# A minibinder interface on a pyridoxamine 5'-phosphate oxidase N-terminal domain-containing protein

The binder covers a mixed surface of strands, helices and loops on its target, a pyridoxamine 5'-phosphate oxidase N-terminal domain-containing protein. Aromatic and aliphatic side chains offer nonpolar patches, lysines and arginines supply positive charge, and exposed backbone groups are available for hydrogen bonds. All structures and binding outcomes described here are computed predictions, not measurements.

Target sequence: MALSEVERLSAGKYLLLTTFRKDGTPVPTPVWVARDGELLVVWTVAGSGKVKRLRRDDTVELAPCDVKGNPTGDPVPGRARLLDAAGTESARHLITRKYPVTGRLLVWGSRVRRGSKGTIGIAIEPGVA

Starting binder sequence, 63 residues: MLSEEEKEKLYNILYDILVKLFYAEMLMSKGDEYTREEREQAFEKAEKKAREIVDIIDEILSQ

This is the structural model for those sequences.
């Protein structure tokens, strides 16, 4: 069910988040992931390719992966939503709670380099096509 | 003044933090453009940068 998939996909340090180009080409990217109830939450650079692809197509594929992006479990489909400023701030908070030292440093360093508007949160509902 | 055991523990913690930080930053900014091999190379680069920083800190603390 969706809850057991949320547990499985957020249990490790990395999620392999696959987004798709216009021609259907998959682009898998390992990302940090946190759990928010029945959702997965990701925080990333607003101008990144994954964000551009999700603005067009909210379809994703999700798998657990190791640090280098090698899948460690079966993929499942999902739907992604780009979060507004309040949701993005919540995503930063969730990331710093799961990754307390490195997450705080990354959030702080990214704010210095890019400002708060240079990053964006993504909420992901696993198990829906 | 830190003992050798205390220094080793701190360096291992610092190294691990720096590797994760540098690699996460590379993935966050450029990860969409990486092939599998480029991602592996990015991780190795993160390890090199972390080691360099730990070595600099060790050199300073040994003066």
């Amino acid at each position: 069910m969706a809850l057991s998939e949320v547990e499985r996909l957020s249990a490790g340090k990395y999620l392999l988040l696959t987004t798709f180009r216009k021609d259907g080409t998959p682009v898998p990217t390992p990302v940090w992931v946190a759990r928010d109830g029945e959702l997965l939450v990701v925080w990333t650079v607003a101008g990144s390719g994954k964000v551009k692809r999700l603005r067009r197509d909210d379809t994703v594929e999700l798998a657990p992966c190791d640090v280098k992006g090698n899948p460690t479990g079966d993929p499942v489909p999902g739907r992604a939503r780009l979060l507004d400023a309040a949701g993005t701030e919540s995503a930063r908070h969730l990331i710093t709670r799961k990754y307390p030292v490195t997450g705080r440093l990354l959030v702080w360093g990214s704010r210095v380099r890019r400002g708060s508007k240079g990053t964006i949160g993504i909420a992901i509902e696993p198990g829906v096509a | 003044m830190l003992s050798e055991e205390e220094k080793e523990k701190l360096y291992n913690i610092l190294y691990d933090i720096l590797v994760k930080l540098f690699y996460a930053e590379m993935l966050m900014s450029k990860g969409d453009e990486y092939t599998r091999e480029e991602r592996e190379q990015a991780f190795e680069k993160a390890e090199k940068k972390a080691r360099e920083i730990v070595d600099i800190i060790d050199e300073i603390l040994s003066q």

The binder's first helix makes most of the contacts. Its Ile17 and Leu21 lie against a target helix, Ala24 meets target Trp32, and Met28 nestles against target Trp43, Thr44 and Val45. Binder Glu25 pairs with target Arg113 and Arg114, and binder Asp32 with target Lys50 and Arg53. The target loop carrying Val67 and Lys68 meets binder Tyr23 and, from the second helix, Arg39 and Phe43.

Each round mutates the working design, meaning the best so far, and is judged against it.

## The nonpolar helix face and the Val67 loop

Round 1 makes the binder mutation Leu21Val, which ranks higher. Leucine rests against target Leu105 and Leu106, whereas the shorter valine meets Thr102 and Leu105. Binder Tyr23 and Leu27 also gain contact with target Tyr14, suggesting that the smaller side chain lets the helix settle more snugly. Val21 enters the working design.

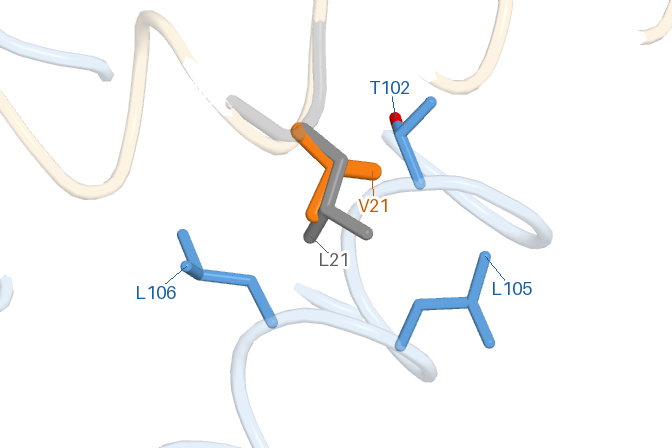
Leu21Val beside target Thr102, Leu105 and Leu106, with the old side chain in gray, the new one in orange and target residues in blue. The close-ups each come from a single predicted structure, whose polar contacts are dashed; the text goes by what most predictions agree on, which may be fewer bonds.

Round 2 combines Tyr23Leu with Phe43Asp and comes out far behind in the prediction. In the working design, Tyr23 touches target Tyr14 and Val67 and hydrogen-bonds to the Val67 backbone, while binder Phe43 covers target Val67 and Lys68. The variant cannot be placed reliably. Stripping these rings from the loop is a plausible cause, though their shares cannot be separated.

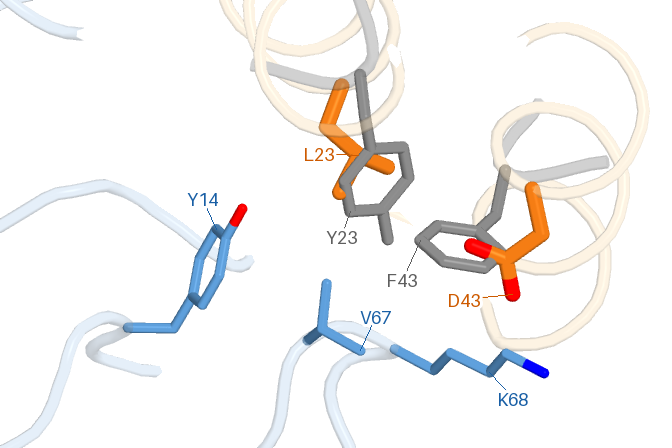
Tyr23Leu and Phe43Asp, laid onto the earlier design's pose, with target Tyr14, Val67 and Lys68.

In round 3, Tyr23Lys alone is inferior by the score. No dependable binding geometry emerges. A flexible, positive lysine probably substitutes poorly for a ring that lies against target Tyr14 and Val67, so tyrosine stays.

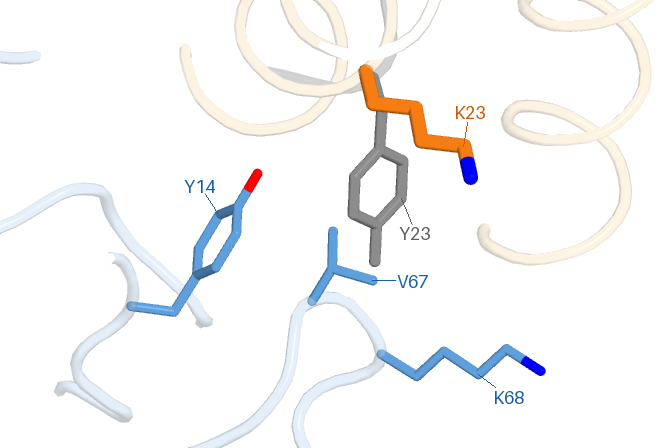
Tyr23Lys with target Tyr14, Val67 and Lys68.

Round 4 pairs Ile17Trp with the reversion Val21Leu and ranks lower. Tryptophan keeps isoleucine's contact with target Val101 and adds Thr102. Leucine returns to target Leu105 and Leu106, and binder Leu27 loses target Tyr14. Undoing round 1 could account for the decline, leaving the effect of tryptophan unresolved.

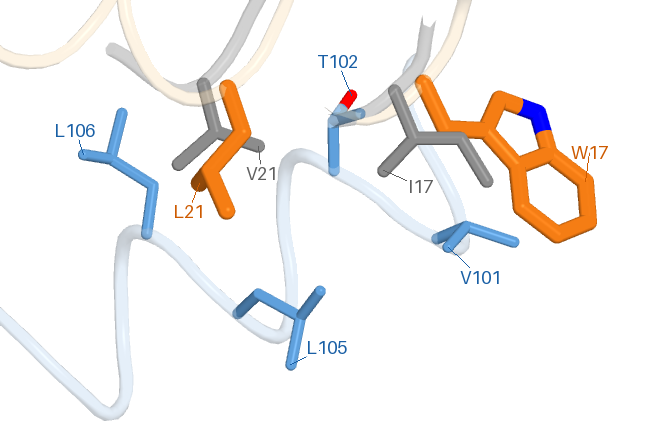
Ile17Trp and Val21Leu along target Val101, Thr102, Leu105 and Leu106.

With Arg39Trp and Asp58Lys, round 5 comes out behind. Binder Arg39 lies against target Pro30 and Lys68 and hydrogen-bonds to the Lys68 backbone. Tryptophan instead covers target Pro28, Thr29 and Pro30, while binder Tyr23 and Leu27 both lose target Tyr14. Binder position 58 has no lasting contact in either form, making the loss of arginine's hold on the loop the likelier explanation.

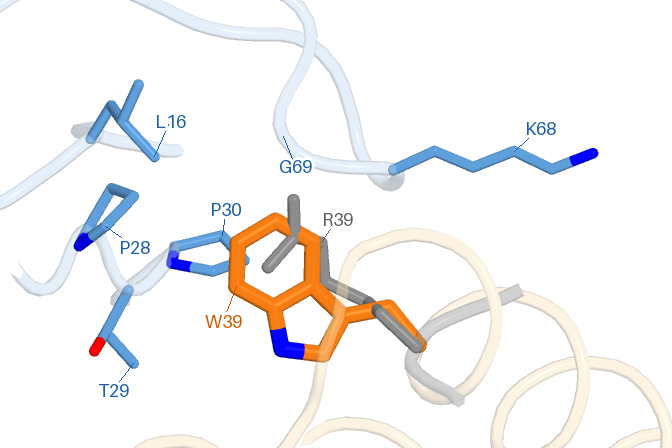
Arg39Trp among target Pro28, Thr29, Pro30 and Lys68.

## The charges at Lys13, Arg113 and Arg114, and the surrounding packing

Round 6 introduces Glu25Ile, which is far inferior by the score. Glutamate forms salt bridges with target Arg113 and Arg114, and with isoleucine the binder has no convincing placement. A nonpolar side chain presumably leaves those arginines without a compensating charge.

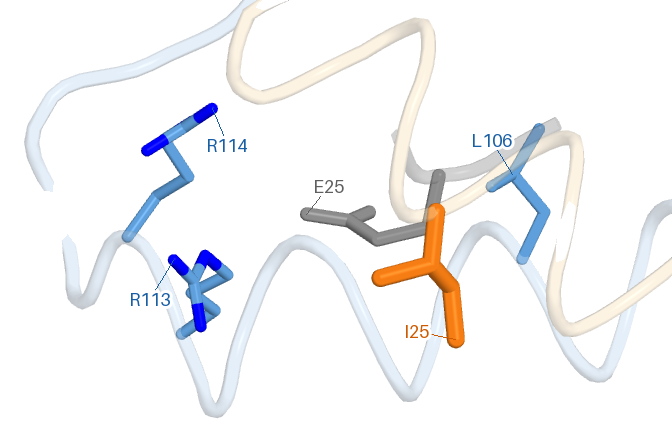
Glu25Ile near target Leu106, Arg113 and Arg114.

Tyr23Met and Ala24Ile, together in round 7, rank far lower. The predicted complex becomes uncertain. Methionine lacks the ring and hydroxyl that tyrosine presents to target Val67, and isoleucine may be too bulky where alanine fits against target Trp32. Either mutation could be responsible.

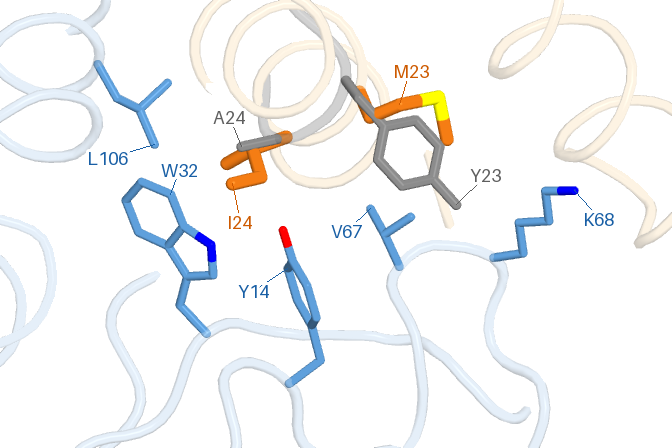
Tyr23Met and Ala24Ile with target Tyr14, Trp32, Val67, Lys68 and Leu106.

Round 8 makes Lys20Glu and Glu25Asp, and the pair comes out ahead in the prediction. Binder Lys20 touches target Thr102 but places a positive charge near target Lys13. Glutamate turns that likely repulsion into a salt bridge, fits against target Lys13, Trp32 and Thr102, and hydrogen-bonds to Thr102. The shorter Asp25 preserves the bridges to target Arg113 and Arg114, while binder Ser29 gains a hydrogen bond to Arg114. The charge reversal is the more obvious explanation, but it is not tested alone. Both mutations are carried forward.

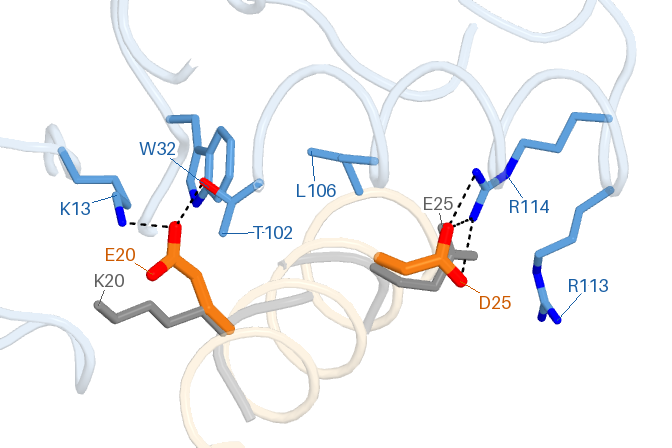
Lys20Glu and Glu25Asp with target Lys13, Trp32, Thr102, Arg113 and Arg114.

In round 9, Glu20Gln with Arg39Trp ranks lower. Neutral glutamine trades the salt bridge to target Lys13 for a hydrogen bond and no longer reaches target Trp32. Tryptophan at binder position 39 still touches target Pro30 and Lys68, but lacks arginine's hydrogen bonds to the backbone of target Pro28 and Lys68. Binder Tyr23 also loses its contact with target Tyr14 and its bond to Val67. Gains elsewhere, including backbone hydrogen bonds from binder Met28 to target Thr44 and Lys50, apparently do not compensate.

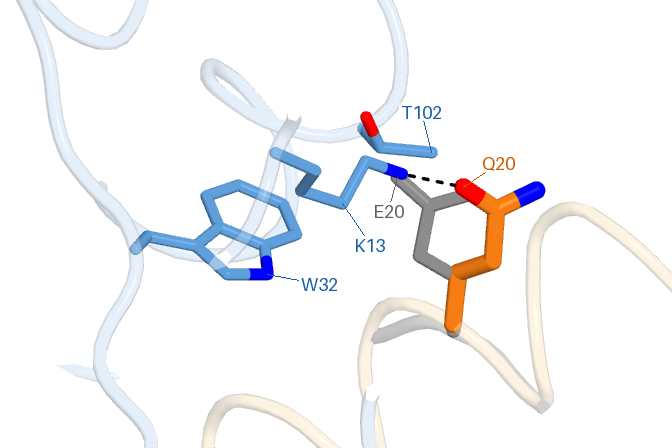
Glu20Gln beside target Lys13, Trp32 and Thr102.

Round 10 brings together Tyr23Leu and Asp25Trp and falls far behind in the prediction. The variant has no well-defined position on the target. It gives up both the tyrosine at target Val67 and the acid at target Arg113 and Arg114, and earlier single mutations suggest that each loss matters.

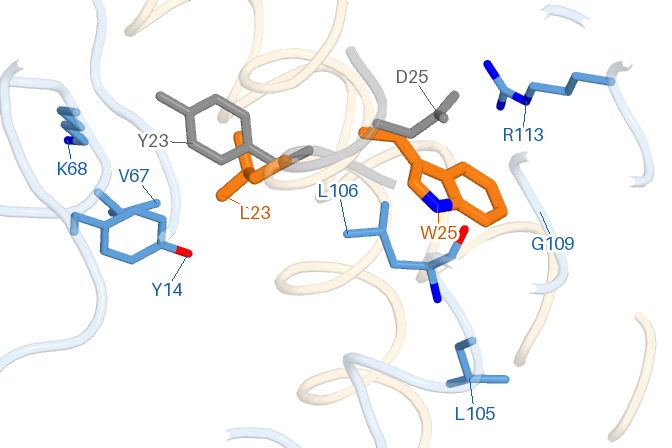
Tyr23Leu and Asp25Trp with target Tyr14, Val67, Leu105, Leu106 and Arg113.

The mutations of round 11, Glu20Asp and Val21Glu, prove far inferior by the score. No trustworthy arrangement is predicted. Aspartate keeps its charge but may be too short to engage target Lys13 and Thr102 together. Glutamate at binder position 21 puts a charge where valine meets target Thr102 and Leu105, probably at a cost in lost hydration. The two effects remain entangled.

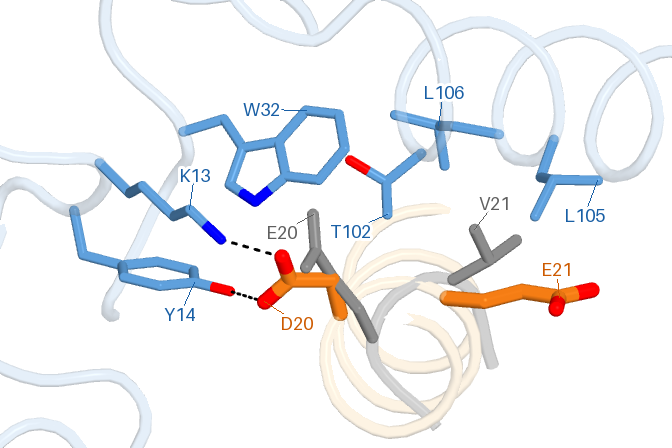
Glu20Asp and Val21Glu with target Lys13, Trp32, Thr102, Leu105 and Leu106.

## The binder's second helix

Round 12 tests Phe43His, which ranks far lower. Phenylalanine leans on target Val67 and Lys68, and with histidine the binder's placement becomes unreliable. Since histidine is also aromatic but smaller and more polar, the loop seems to favor a broad nonpolar surface here.

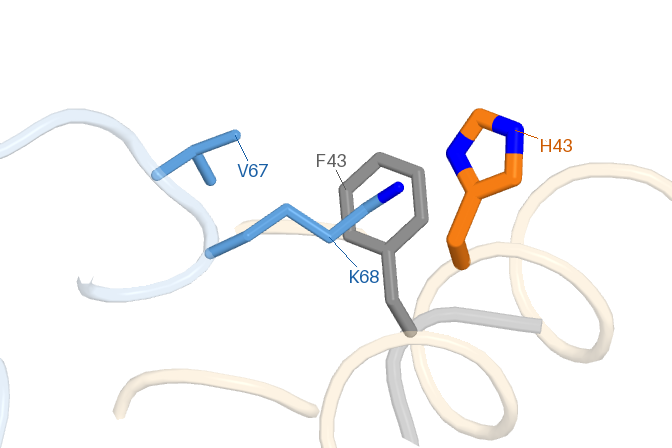
Phe43His, laid onto the earlier design's pose, beside target Val67 and Lys68.

Ile53Val, in round 13, comes out about level with the working design. Neither side chain makes sustained contact with the target, and the binder appears to tolerate the small loss of volume. Ile53 is retained.

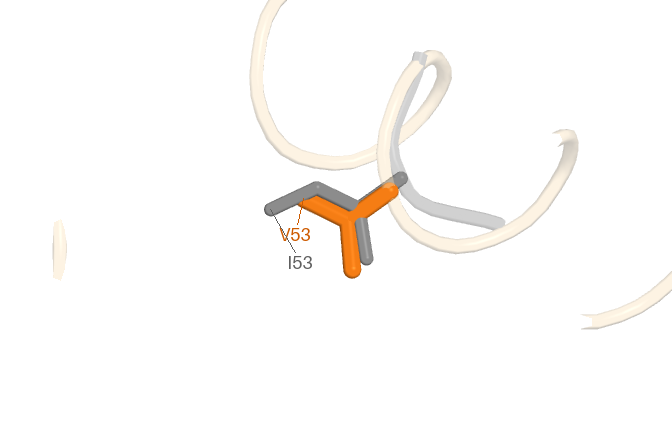
Ile53Val, with no target residue close enough to be drawn.

## The first helix, from the arginine pair to Val101 and Tyr14

Round 14 combines Ile13Phe and Ser29Glu and is superior by the score. Serine hydrogen-bonds to target Arg114, whereas glutamate forms salt bridges with Arg113 and Arg114. Binder Asp25 also gains close contact with target Arg113. Binder position 13 has no consistent contact before or after, so the added acid is the likelier contributor, although an indirect effect of phenylalanine remains possible. Both join the working design.

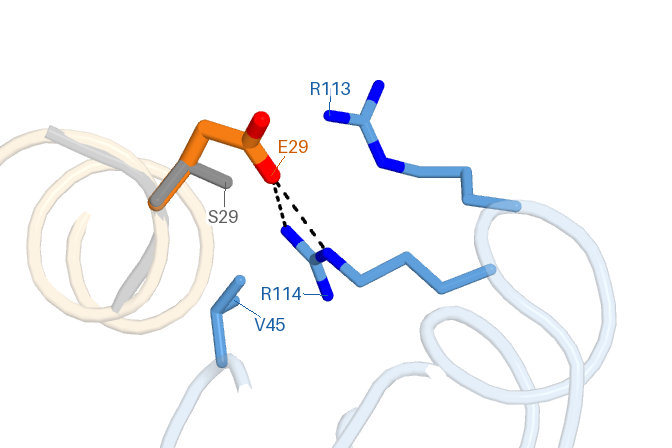
Ser29Glu near target Val45, Arg113 and Arg114.

In round 15, Tyr23Trp plus Glu29Tyr comes out far behind. The prediction yields no credible docking. Tyrosine at binder position 29 removes a charge partner for target Arg113 and Arg114, while tryptophan at 23 may not reproduce the original fit against target Tyr14 and Val67. Neither can be blamed alone.

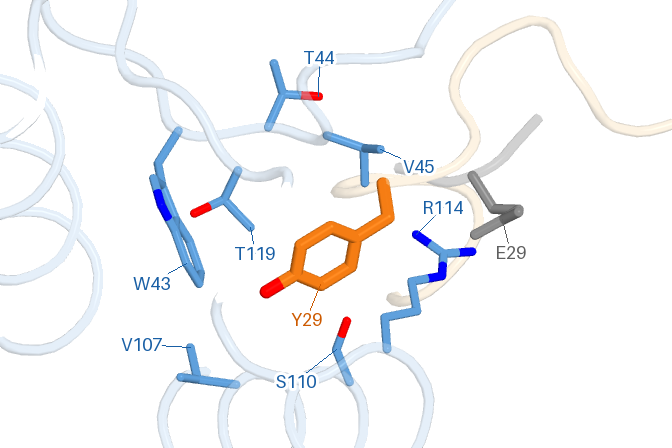
Glu29Tyr among target Trp43, Thr44, Val45, Ser110 and Arg114.

Round 16 makes Ile17Ala, and the ranking is essentially unchanged. Isoleucine rests on target Val101 and Thr102, while alanine only grazes Thr102. Binder Asp25 loses its close packing with target Arg113, but binder Phe13 now reaches target Val101, which may offset the losses. The working design keeps Ile17.

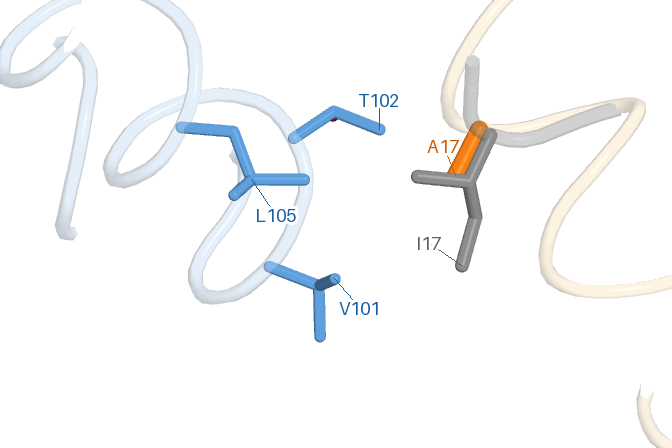
Ile17Ala beside target Val101, Thr102 and Leu105.

Tyr23Ser, in round 17, is inferior by the score. Serine just brushes target Val67, without tyrosine's backbone hydrogen bond or its contact with target Tyr14. Binder Asp25 also loses packing against target Arg113. A new salt bridge from binder Glu40 to target Lys68 seems insufficient to make up the difference.

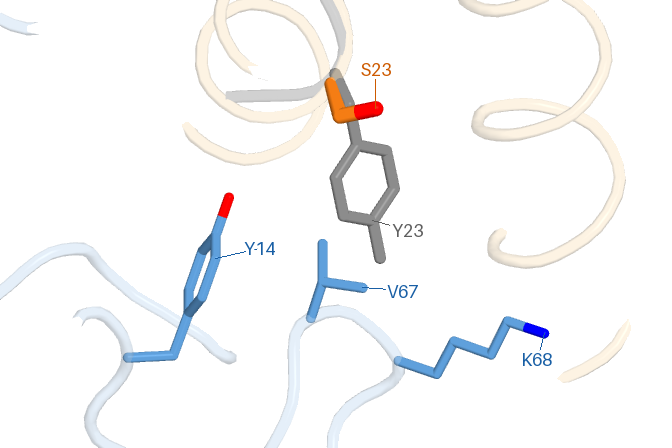
Tyr23Ser with target Tyr14, Val67 and Lys68.

## The interface as a whole

The best design is the one from round 14, which ranks far higher than the starting binder. It carries Ile13Phe, Lys20Glu, Leu21Val, Glu25Asp and Ser29Glu.

Final binder sequence: MLSEEEKEKLYNFLYDILVEVFYADMLMEKGDEYTREEREQAFEKAEKKAREIVDIIDEILSQ

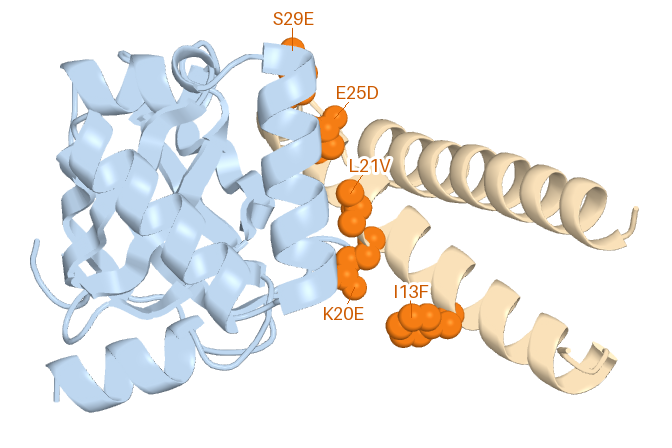
The whole final complex, with the target in pale blue, the binder in pale orange and side chains that differ from the start as orange spheres.

The predictions favor a binder that meets the target's positive charges with acids: glutamate at binder position 20 for target Lys13, and aspartate at 25 with glutamate at 29 for target Arg113 and Arg114. The need for an acid is best supported at 25, where a single mutation tests it. Against target Thr102 and Leu105, they favor a compact nonpolar residue at binder position 21, with valine ahead of leucine.

At the target's Val67 loop, the favored binder residues are Tyr23, Phe43 and, less directly, Arg39, which together supply nonpolar cover and hydrogen bonds to the backbone. Binder Ala24, Leu27, Met28 and Asp32 complete the modelled interface, but none is tested alone. Binder positions 17 and 53 tolerate the smaller side chains tried.

The predictions argue against replacing Tyr23, putting a polar residue at binder position 43, or removing the acid at 25. On the weaker evidence of paired mutations, they also discourage a positive charge at 20, an acid at 21, extra bulk at 24 and tryptophan at 39.